How does a small binder hold a surface where strand backbone, hydrophobic side chains and charges of both signs lie close together? Any polar group it covers gives up water and needs a partner in return. That is the problem posed by this site on an SH3b domain-containing protein, and the starting point is a 68-residue minibinder. All structures and binding outcomes here are computed, not measured.

Target sequence: MRVARPAAPGGARTTHGATQRRTAVTPALGAGVGGWAAKLAAVLWGLTLLAAPAWALEFRSVAGDGAVLFDAPSLKARPLYLIARGTPVEAVVSLEGWVKVRDASGELAWIERKALAEKRMLIVTARVAAVRVQADTGAPLAFEAEKDVLLELVEAGPPGWARVRHRDGQAGFVRVDQVWGL

Starting binder, the initial working design: MLKFLVSKYPEVFEKGLHPEVLKIFREIQKEYDELEKKLGPEKAEKYIEKLKEKFDKSMEKLVKKINQ

Modelled complex:
Amino acid sequence: MRVARPAAPGGARTTHGATQRRTAVTPALGAGVGGWAAKLAAVLWGLTLLAAPAWALEFRSVAGDGAVLFDAPSLKARPLYLIARGTPVEAVVSLEGWVKVRDASGELAWIERKALAEKRMLIVTARVAAVRVQADTGAPLAFEAEKDVLLELVEAGPPGWARVRHRDGQAGFVRVDQVWGL
Amino acid sequence: MLKFLVSKYPEVFEKGLHPEVLKIFREIQKEYDELEKKLGPEKAEKYIEKLKEKFDKSMEKLVKKINQ
């Protein structure tokens, strides 16, 4: 006996995924609130999420012993700076072979993709960053690092703190507002 | 962190980071690292302008060699 049971298409009972789509809550909002203001806030919030940039924060660092920053994604472009190994940059735009990056000063430039590593590095932005033995402002200093010193990001610390290591081996916790690269 | 302006040497970078430039930069970075280790990062920073001058002089020599 062949079961010709297309009738089990309870599929029809579930097929308009539009039924399961909660796309319109307008009636409820209109009833309880100043309708249009709540709807505008929701739309703006949703647009912000949808407009989340493809250039969301992606930190990289300079691989090798140094890298050149250019004013356009081409070796024929004007070279701007030579920057050191471990310099943190934020990837903003990615093209084949090239990445547009932002540095700690907020300046934008282009770098060859092959010059970047995923190793997380931070740069000190405070005049003197206090790196402490514990993630607490009352804890003893492990060391101090002045502006433009590079620190390896070992791991996220408690809120407001990052665990870091200097290339000389010293390590500790630094306030996130004293560094750039997070 | 060492960051050197190179916009006045465009011909040196037409093929990316030139090996001789990398050699110059490594020597300067090593010199900075030794100063930082010996004097601390605060005192090493005051030597950055001298290191920039040394870099520029070395680059000028390289440009002349390349253009010969």
């Amino acid at each position: 006996m062949r079961v010709a049971r297309p009738a089990a298409p309870g599929g029809a009972r579930t097929t308009h995924g539009a039924t399961q789509r909660r796309t319109a809550v307008t009636p409820a909002l209109g009833a309880g609130v100043g309708g249009w203001a709540a709807k505008l806030a929701a739309v703006l919030w949703g647009l912000t999420l949808l407009a989340a940039p493809a250039w969301a924060l992606e930190f990289r660092s300079v691989a090798g012993d140094g890298a050149v920053l250019f004013d356009a994604p081409s070796l024929k472009a004007r070279p701007l700076y030579l920057i050191a190994r471990g310099t943190p940059v934020e990837a903003v735009v990615s093209l084949e072979g090239w990445v547009k990056v932002r540095d700690a000063s907020g300046e934008l430039a282009w770098i060859e993709r092959k010059a970047l590593a995923e190793k997380r590095m931070l740069i000190v932005t405070a005049r003197v960053a206090a790196v402490r033995v514990q993630a607490d402002t009352g804890a003893p200093l492990a060391f101090e690092a002045e502006k433009d010193v590079l620190l390896e990001l070992v791991e996220a610390g408690p809120p407001g703190w990052a665990r870091v290591r200097h290339r000389d081996g010293q390590a500790g916790f630094v306030r996130v507002d004293q560094v750039w690269g997070l | 962190m060492l960051k050197f302006l190179v916009s006045k040497y465009p011909e040196v970078f037409e093929k990316g980071l030139h090996p001789e430039v990398l050699k110059i930069f490594r020597e300067i970075q090593k010199e900075y690292d030794e100063l930082e280790k010996k004097l601390g990062p605060e005192k090493a920073e005051k030597y950055i302008e001298k290191l920039k001058e040394k870099f520029d002089k070395s680059m000028e020599k390289l440009v002349k060699k390349i253009n010969q």

Target residues are always labelled as such; all others belong to the binder.

## Design 1: p.Leu17Phe

On the matter of p.Leu17Phe, predicted binding suffers. In helix 2, both leucine and phenylalanine rest against target Val68. The ring finds no additional partner, so its bulk may simply fit less well. Leu17 stays.

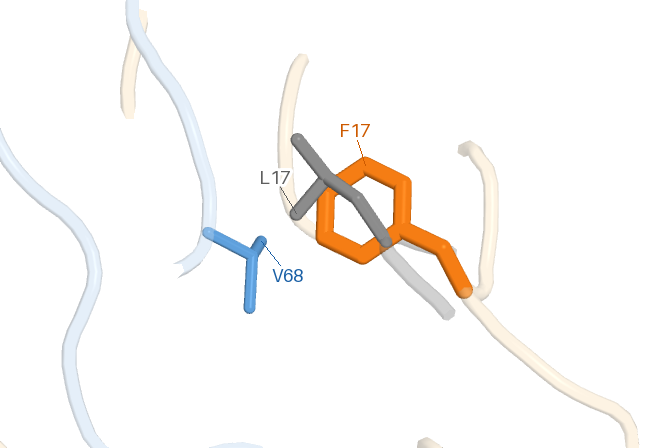
p.Leu17Phe beside target Val68, with the old binder laid onto the new pose (old side chain gray, new orange, target blue). In every panel, a dashed line is a polar contact in that particular model; a bond that most other predictions lack is treated as absent in the text.

## Design 2: p.Leu22Asn

So, p.Leu22Asn versus the working design: the variant is predicted to bind more weakly. Leu22, in helix 2, only grazes target Asp65, and asparagine makes no lasting contact. So small a change explains little, though asparagine's polarity and poor helix propensity may unsettle the binder. Leu22 stays.

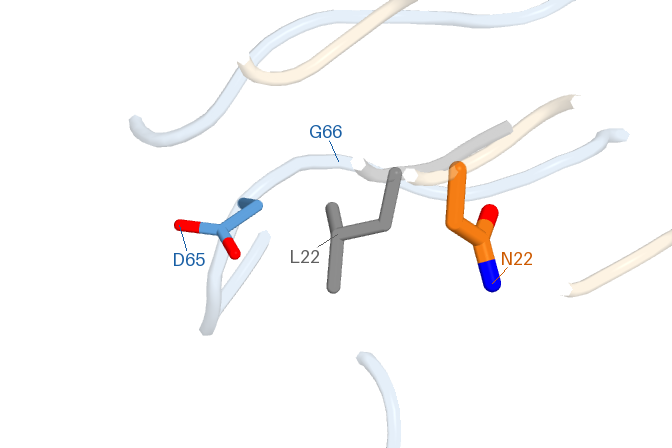
p.Leu22Asn near target Asp65 and Gly66.

## Design 3: p.Val6Met/p.Glu36Phe

Here's my read on p.Val6Met/p.Glu36Phe: probably a loss in modelled affinity. Met6, just past the binder's strand, keeps valine's contacts with target Pro79, Leu80 and Tyr81 and adds target Leu82. Phe36, in helix 2, still meets target His166 and adds target Val149. Extra bulk or the missing charge may outweigh this packing, but neither edit is isolated. Both are dropped.

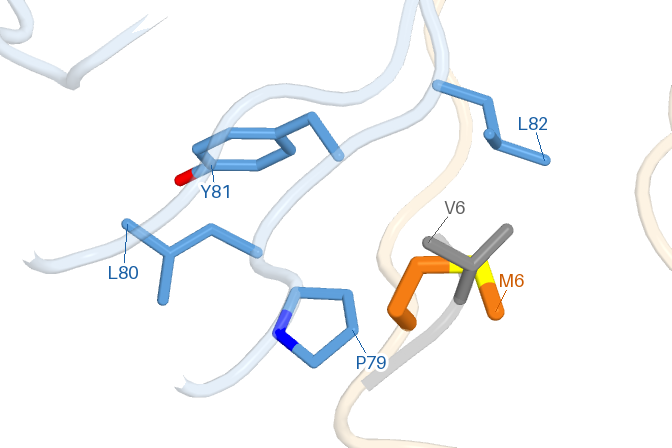
p.Val6Met against target Pro79, Leu80, Tyr81 and Leu82.

## Design 4: p.Leu22Ile

Predicted binding to the target, given p.Leu22Ile, stays level. Isoleucine brushes target Asp65 as leucine does. Together with the asparagine result, this suggests that hydrophobic character matters more here than exact shape. The working design is unchanged.

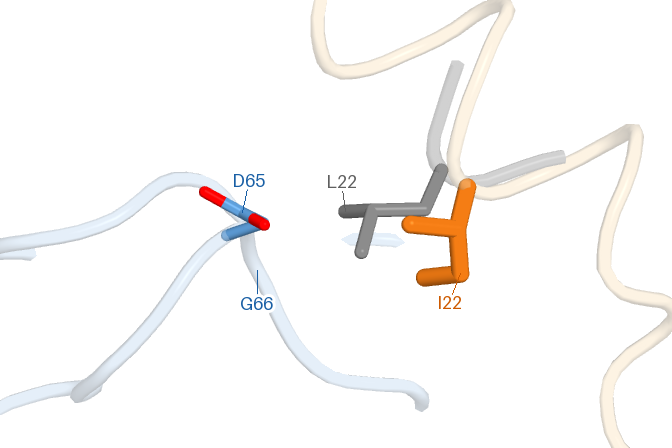
p.Leu22Ile near target Asp65 and Gly66.

## Design 5: p.Asp33Glu

With p.Asp33Glu installed, the binder is expected to prove superior. Asp33, in helix 2, forms a salt bridge with target Arg167. Glutamate keeps it and also pairs with target Arg85, probably because an extra methylene puts the carboxylate within reach of both. This becomes the working design.

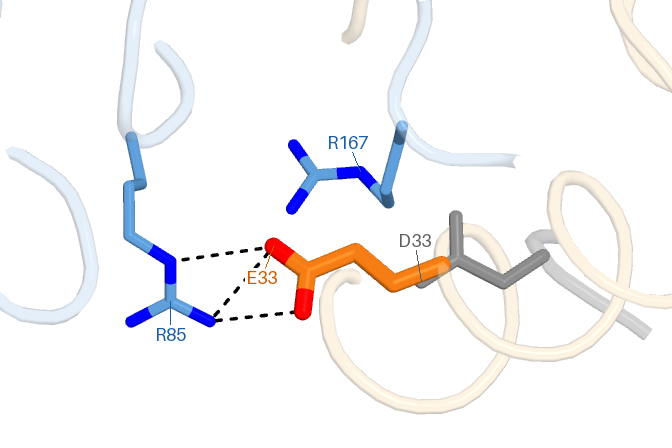
p.Asp33Glu with target Arg85 and Arg167.

## Design 6: p.Pro41Ala/p.Glu45Gln

On the matter of p.Pro41Ala/p.Glu45Gln, computed binding is essentially unaffected. Loop residue Pro41 nestles against target Phe143, Ala145, Val149 and His166, while Glu45, in helix 3, lies against target Glu146 and Val149. Both replacements make only glancing contacts, which leaves the level outcome unexplained. Neither is kept.

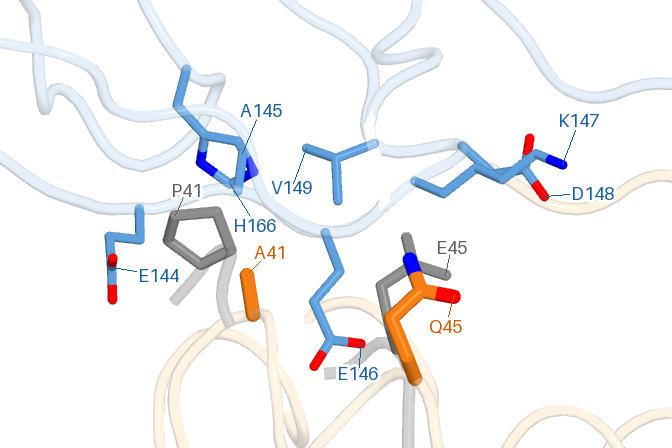
p.Pro41Ala/p.Glu45Gln beside target Glu144 through Val149 and His166.

## Design 7: p.Gly16His/p.Gln29Glu

So, p.Gly16His/p.Gln29Glu versus the working design: the variant is predicted to bind far more weakly. Gln29, in helix 2, hydrogen-bonds to the backbone of target Asp65 and Arg85. Glutamate keeps only the latter bond, plausibly because it lacks the amide donor. His16 loses glycine's faint touch on target Leu75 and may strain its loop, while Leu17 leaves target Val68. The blame cannot be divided, and both edits are dropped.

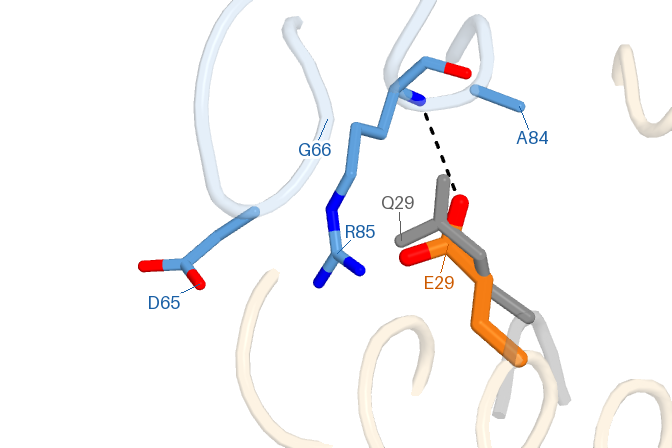
p.Gln29Glu among target Asp65, Gly66, Ala84 and Arg85.

## Design 8: p.Pro41Ala

Here's my read on p.Pro41Ala alone: probably a loss in predicted affinity. Alanine gives up proline's contact with target Phe143 and its backbone hydrogen bond with target Glu146. The rigid ring likely both fills space and positions the loop. Gln45 may compensate in design 6, although the contacts do not show how. Pro41 stays.

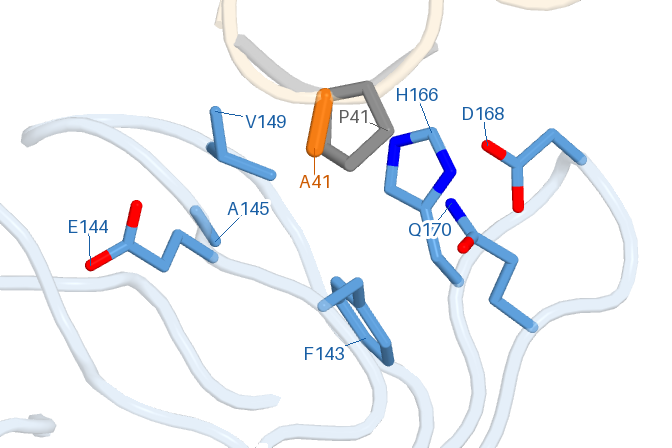
p.Pro41Ala near target Phe143, Ala145, Val149 and His166.

## Design 9: p.Lys3Tyr

Modelled binding to the target, given p.Lys3Tyr, drops. From the binder's strand, Lys3 lies along target Tyr81 and Ile83 and forms salt bridges with target Asp103 and Glu107. Tyrosine preserves the packing but neither bridge, so the positive charge appears important. Ser7 also loses its backbone bond to target Leu80. Lys3 stays.

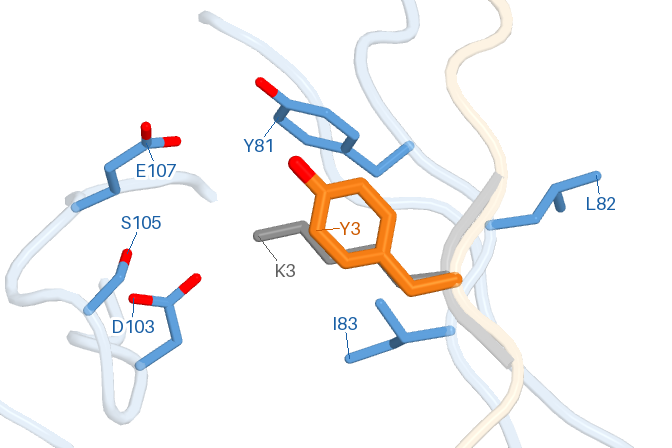
p.Lys3Tyr with target Tyr81, Ile83, Asp103 and Glu107.

## Design 10: p.Met1Ile/p.Gln29Met

With p.Met1Ile/p.Gln29Met installed, the binder is expected to prove inferior. Met1 reaches target Thr87, Ile123 and Leu150 and bonds to the backbone of target Asp148, whereas the shorter, branched isoleucine merely skims that aspartate. Met29 still covers target Ala84 but lacks glutamine's hydrogen bonds, and Glu33 loses target Arg85. Either edit could be responsible, and neither is kept.

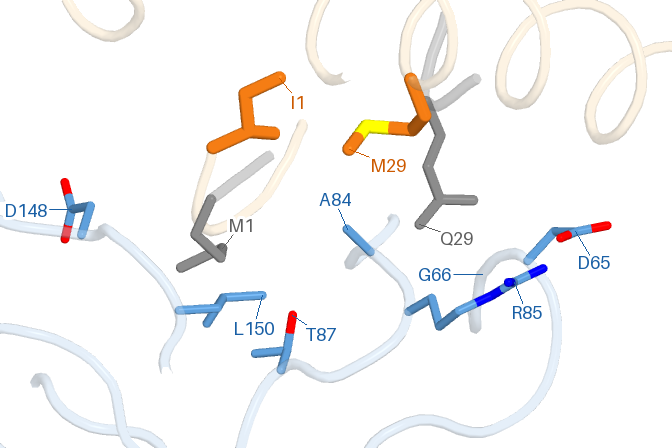
p.Met1Ile/p.Gln29Met with target Asp65, Ala84, Arg85, Thr87, Asp148 and Leu150.

## Design 11: p.Leu5Asp/p.His18Arg

On the matter of p.Leu5Asp/p.His18Arg, predicted binding improves. His18, in helix 2, has no stable target partner, but the longer, positively charged arginine forms a salt bridge with target Glu112. In the strand, Asp5 leans on target Tyr81 as leucine does. Leu17 loses target Val68. The new bridge is a plausible contributor, though the edits are not tested separately. Both join the working design.

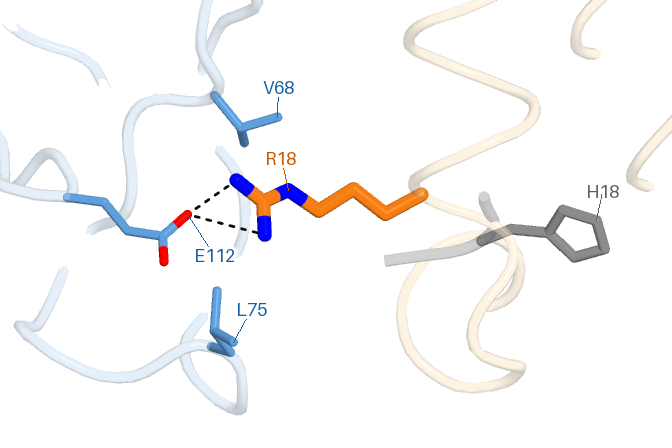
p.His18Arg with target Val68, Leu75 and Glu112.

## Design 12: p.Phe4Ile/p.Glu45Gln

So, p.Phe4Ile/p.Glu45Gln versus the working design: they are predicted to bind about the same. Strand position 4 keeps its backbone hydrogen bond with target Leu82. Gln45 retains glutamate's packing and adds a hydrogen bond to the backbone of target Lys147, without evident benefit to the pair. Neither is kept.

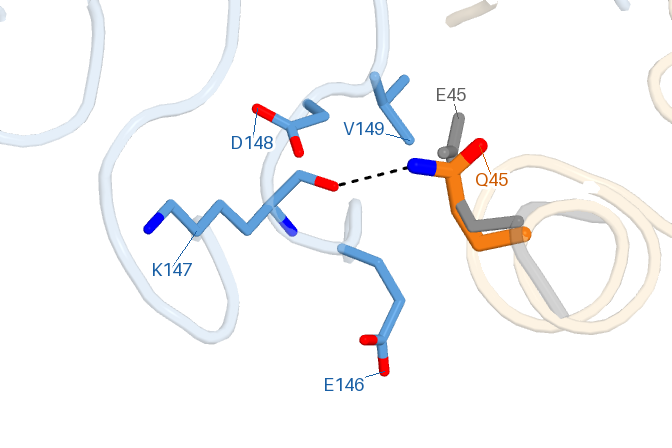
p.Glu45Gln beside target Glu146, Lys147, Asp148 and Val149.

## Design 13: p.Glu45Gln

Here's my read on p.Glu45Gln alone: probably no real difference in computed affinity. The amide again bonds to the backbone of target Lys147 and touches target Val149, but no longer rests on target Glu146. The new bond may only replace one to water. Glu45 stays.

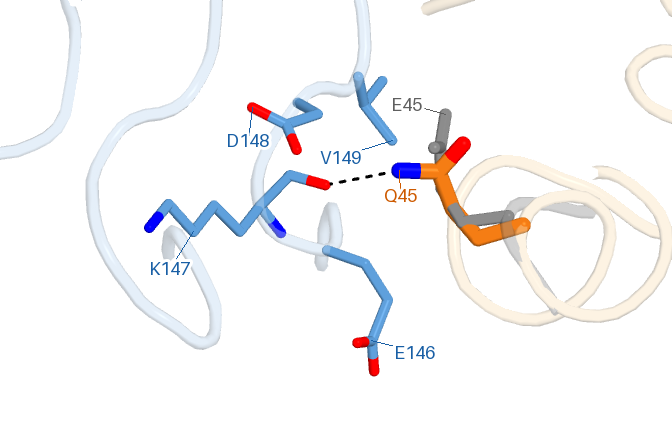
p.Glu45Gln with target Glu146 through Val149.

## Design 14: p.Phe4Ile

Predicted binding to the target, given p.Phe4Ile alone, stays level. Both residues hold target Leu82 through the main chain, so the aromatic ring seems dispensable. Phe4 stays.

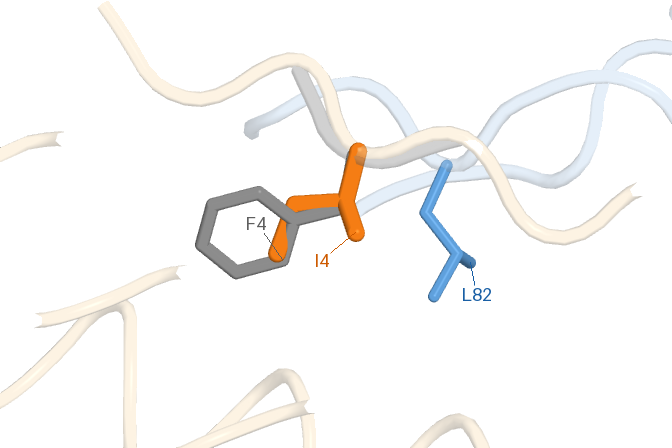
p.Phe4Ile beside target Leu82.

## Design 15: p.Asp5Trp/p.Glu36Asn

With p.Asp5Trp/p.Glu36Asn installed, the model expects an inferior binder. In the working design, Glu36 hydrogen-bonds to target His166 and forms a salt bridge with target Arg167; the shorter, neutral asparagine does neither. Trp5 still meets target Tyr81, but the pose shifts, and Met1, Leu2 and Ser7 lose backbone bonds to the target. Lost charge, added bulk or both could be the cause. Both edits are dropped.

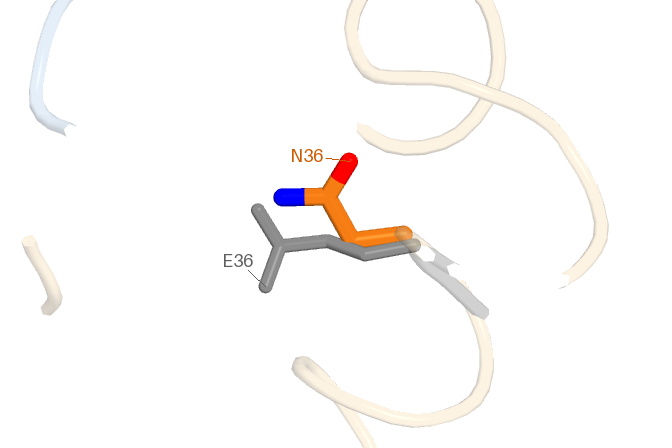
p.Glu36Asn, with the old binder laid onto the new pose and no target residue near enough to draw.

## Design 16: p.Phe4Arg

On the matter of p.Phe4Arg, modelled binding suffers. The backbone bond to target Leu82 survives, but Met1 loses target Thr87 and Ile123 and its bond to target Asp148. Since isoleucine is tolerated, a hydrophobic residue here may help seat the binder's N-terminus. Phe4 stays.

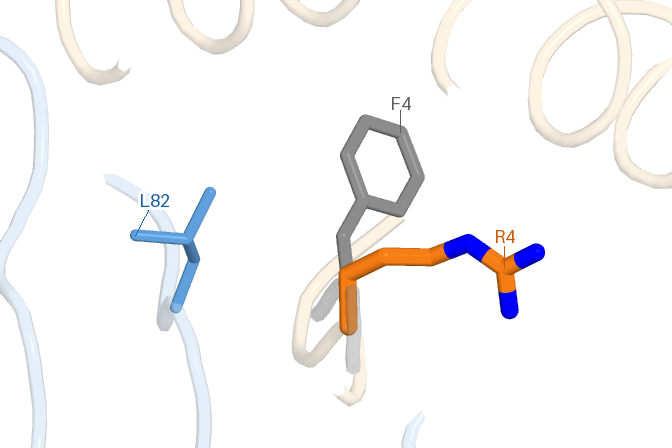
p.Phe4Arg beside target Leu82.

## Design 17: p.Phe4Ile/p.Leu35Ile

So, p.Phe4Ile/p.Leu35Ile versus the working design: computed binding is about equal. Ile4 again preserves the backbone bond to target Leu82, and position 35, in helix 2, makes no lasting target contact with either side chain. Neither edit is kept.

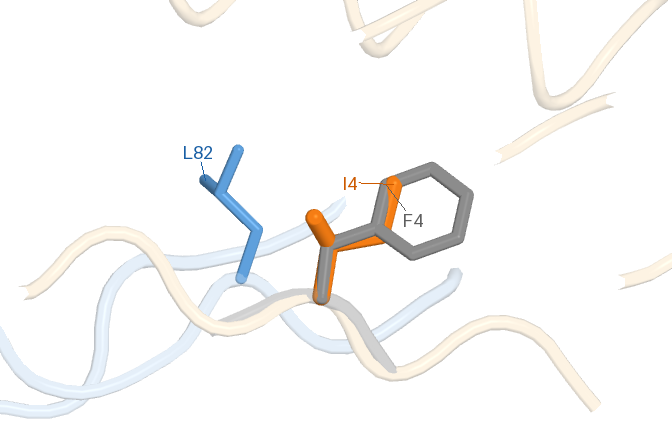
p.Phe4Ile next to target Leu82.

## Design 18: p.Val63Ala

Here's my read on p.Val63Ala: probably no real change in predicted affinity. Neither residue engages the target from this helix 3 position, which likely explains the tolerance. Val63 stays.

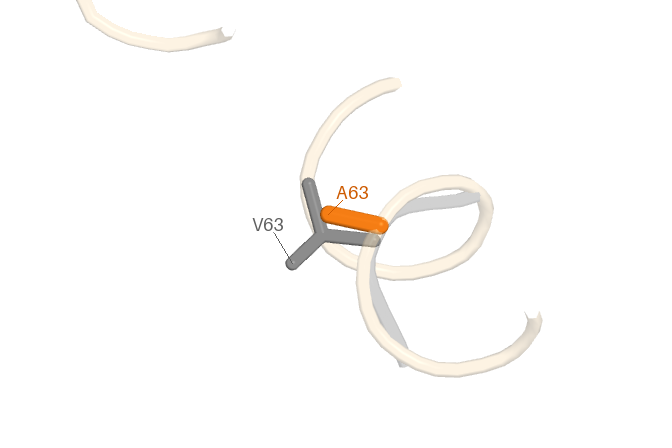
p.Val63Ala, with no target residue near enough to draw.

## What the predictions favor

The best overall is design 11, which carries p.Leu5Asp/p.His18Arg/p.Asp33Glu. It is predicted to bind far better than the start, with a confidently modelled interface.

Final sequence: MLKFDVSKYPEVFEKGLRPEVLKIFREIQKEYEELEKKLGPEKAEKYIEKLKEKFDKSMEKLVKKINQ

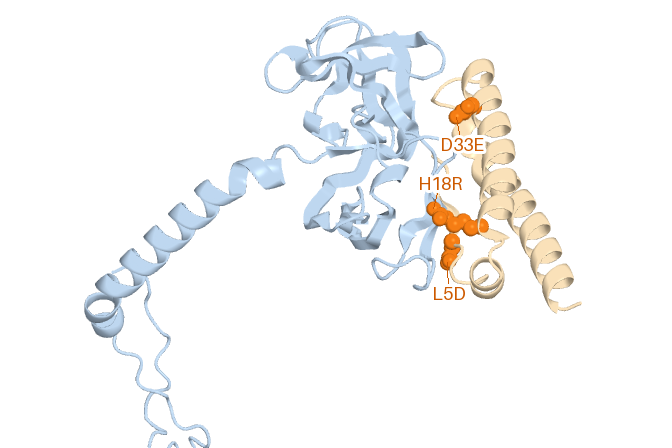
The final complex, with the target pale blue, the binder pale orange and the side chains from p.Leu5Asp/p.His18Arg/p.Asp33Glu as orange spheres.

The predictions favor an N-terminal segment that pairs its backbone with target Leu80, Leu82 and Ala84. Along it, they prefer a positive Lys3 for target Asp103 and Glu107, a hydrophobic residue at position 4, and possibly the long nonpolar reach of Met1. Val6, Phe13, Phe25 and Phe55 supply further packing, though the phenylalanines are untested, and Pro41 fits the patch around target Phe143.

Along helix 2, they favor polar side chains long enough to reach their partners. The clearest case is Glu33 with target Arg85 and Arg167. Paired edits also suggest Arg18 for target Glu112, the Gln29 amide for target backbone, and Glu36 for target His166 and Arg167.

The predictions argue against removing the charge at position 3, placing arginine at 4, enlarging Leu17 to phenylalanine, putting asparagine at 22 or trimming Pro41 on its own. Conservative swaps at 35, 45 and 63 change little, and added contacts alone do not ensure tighter predicted binding.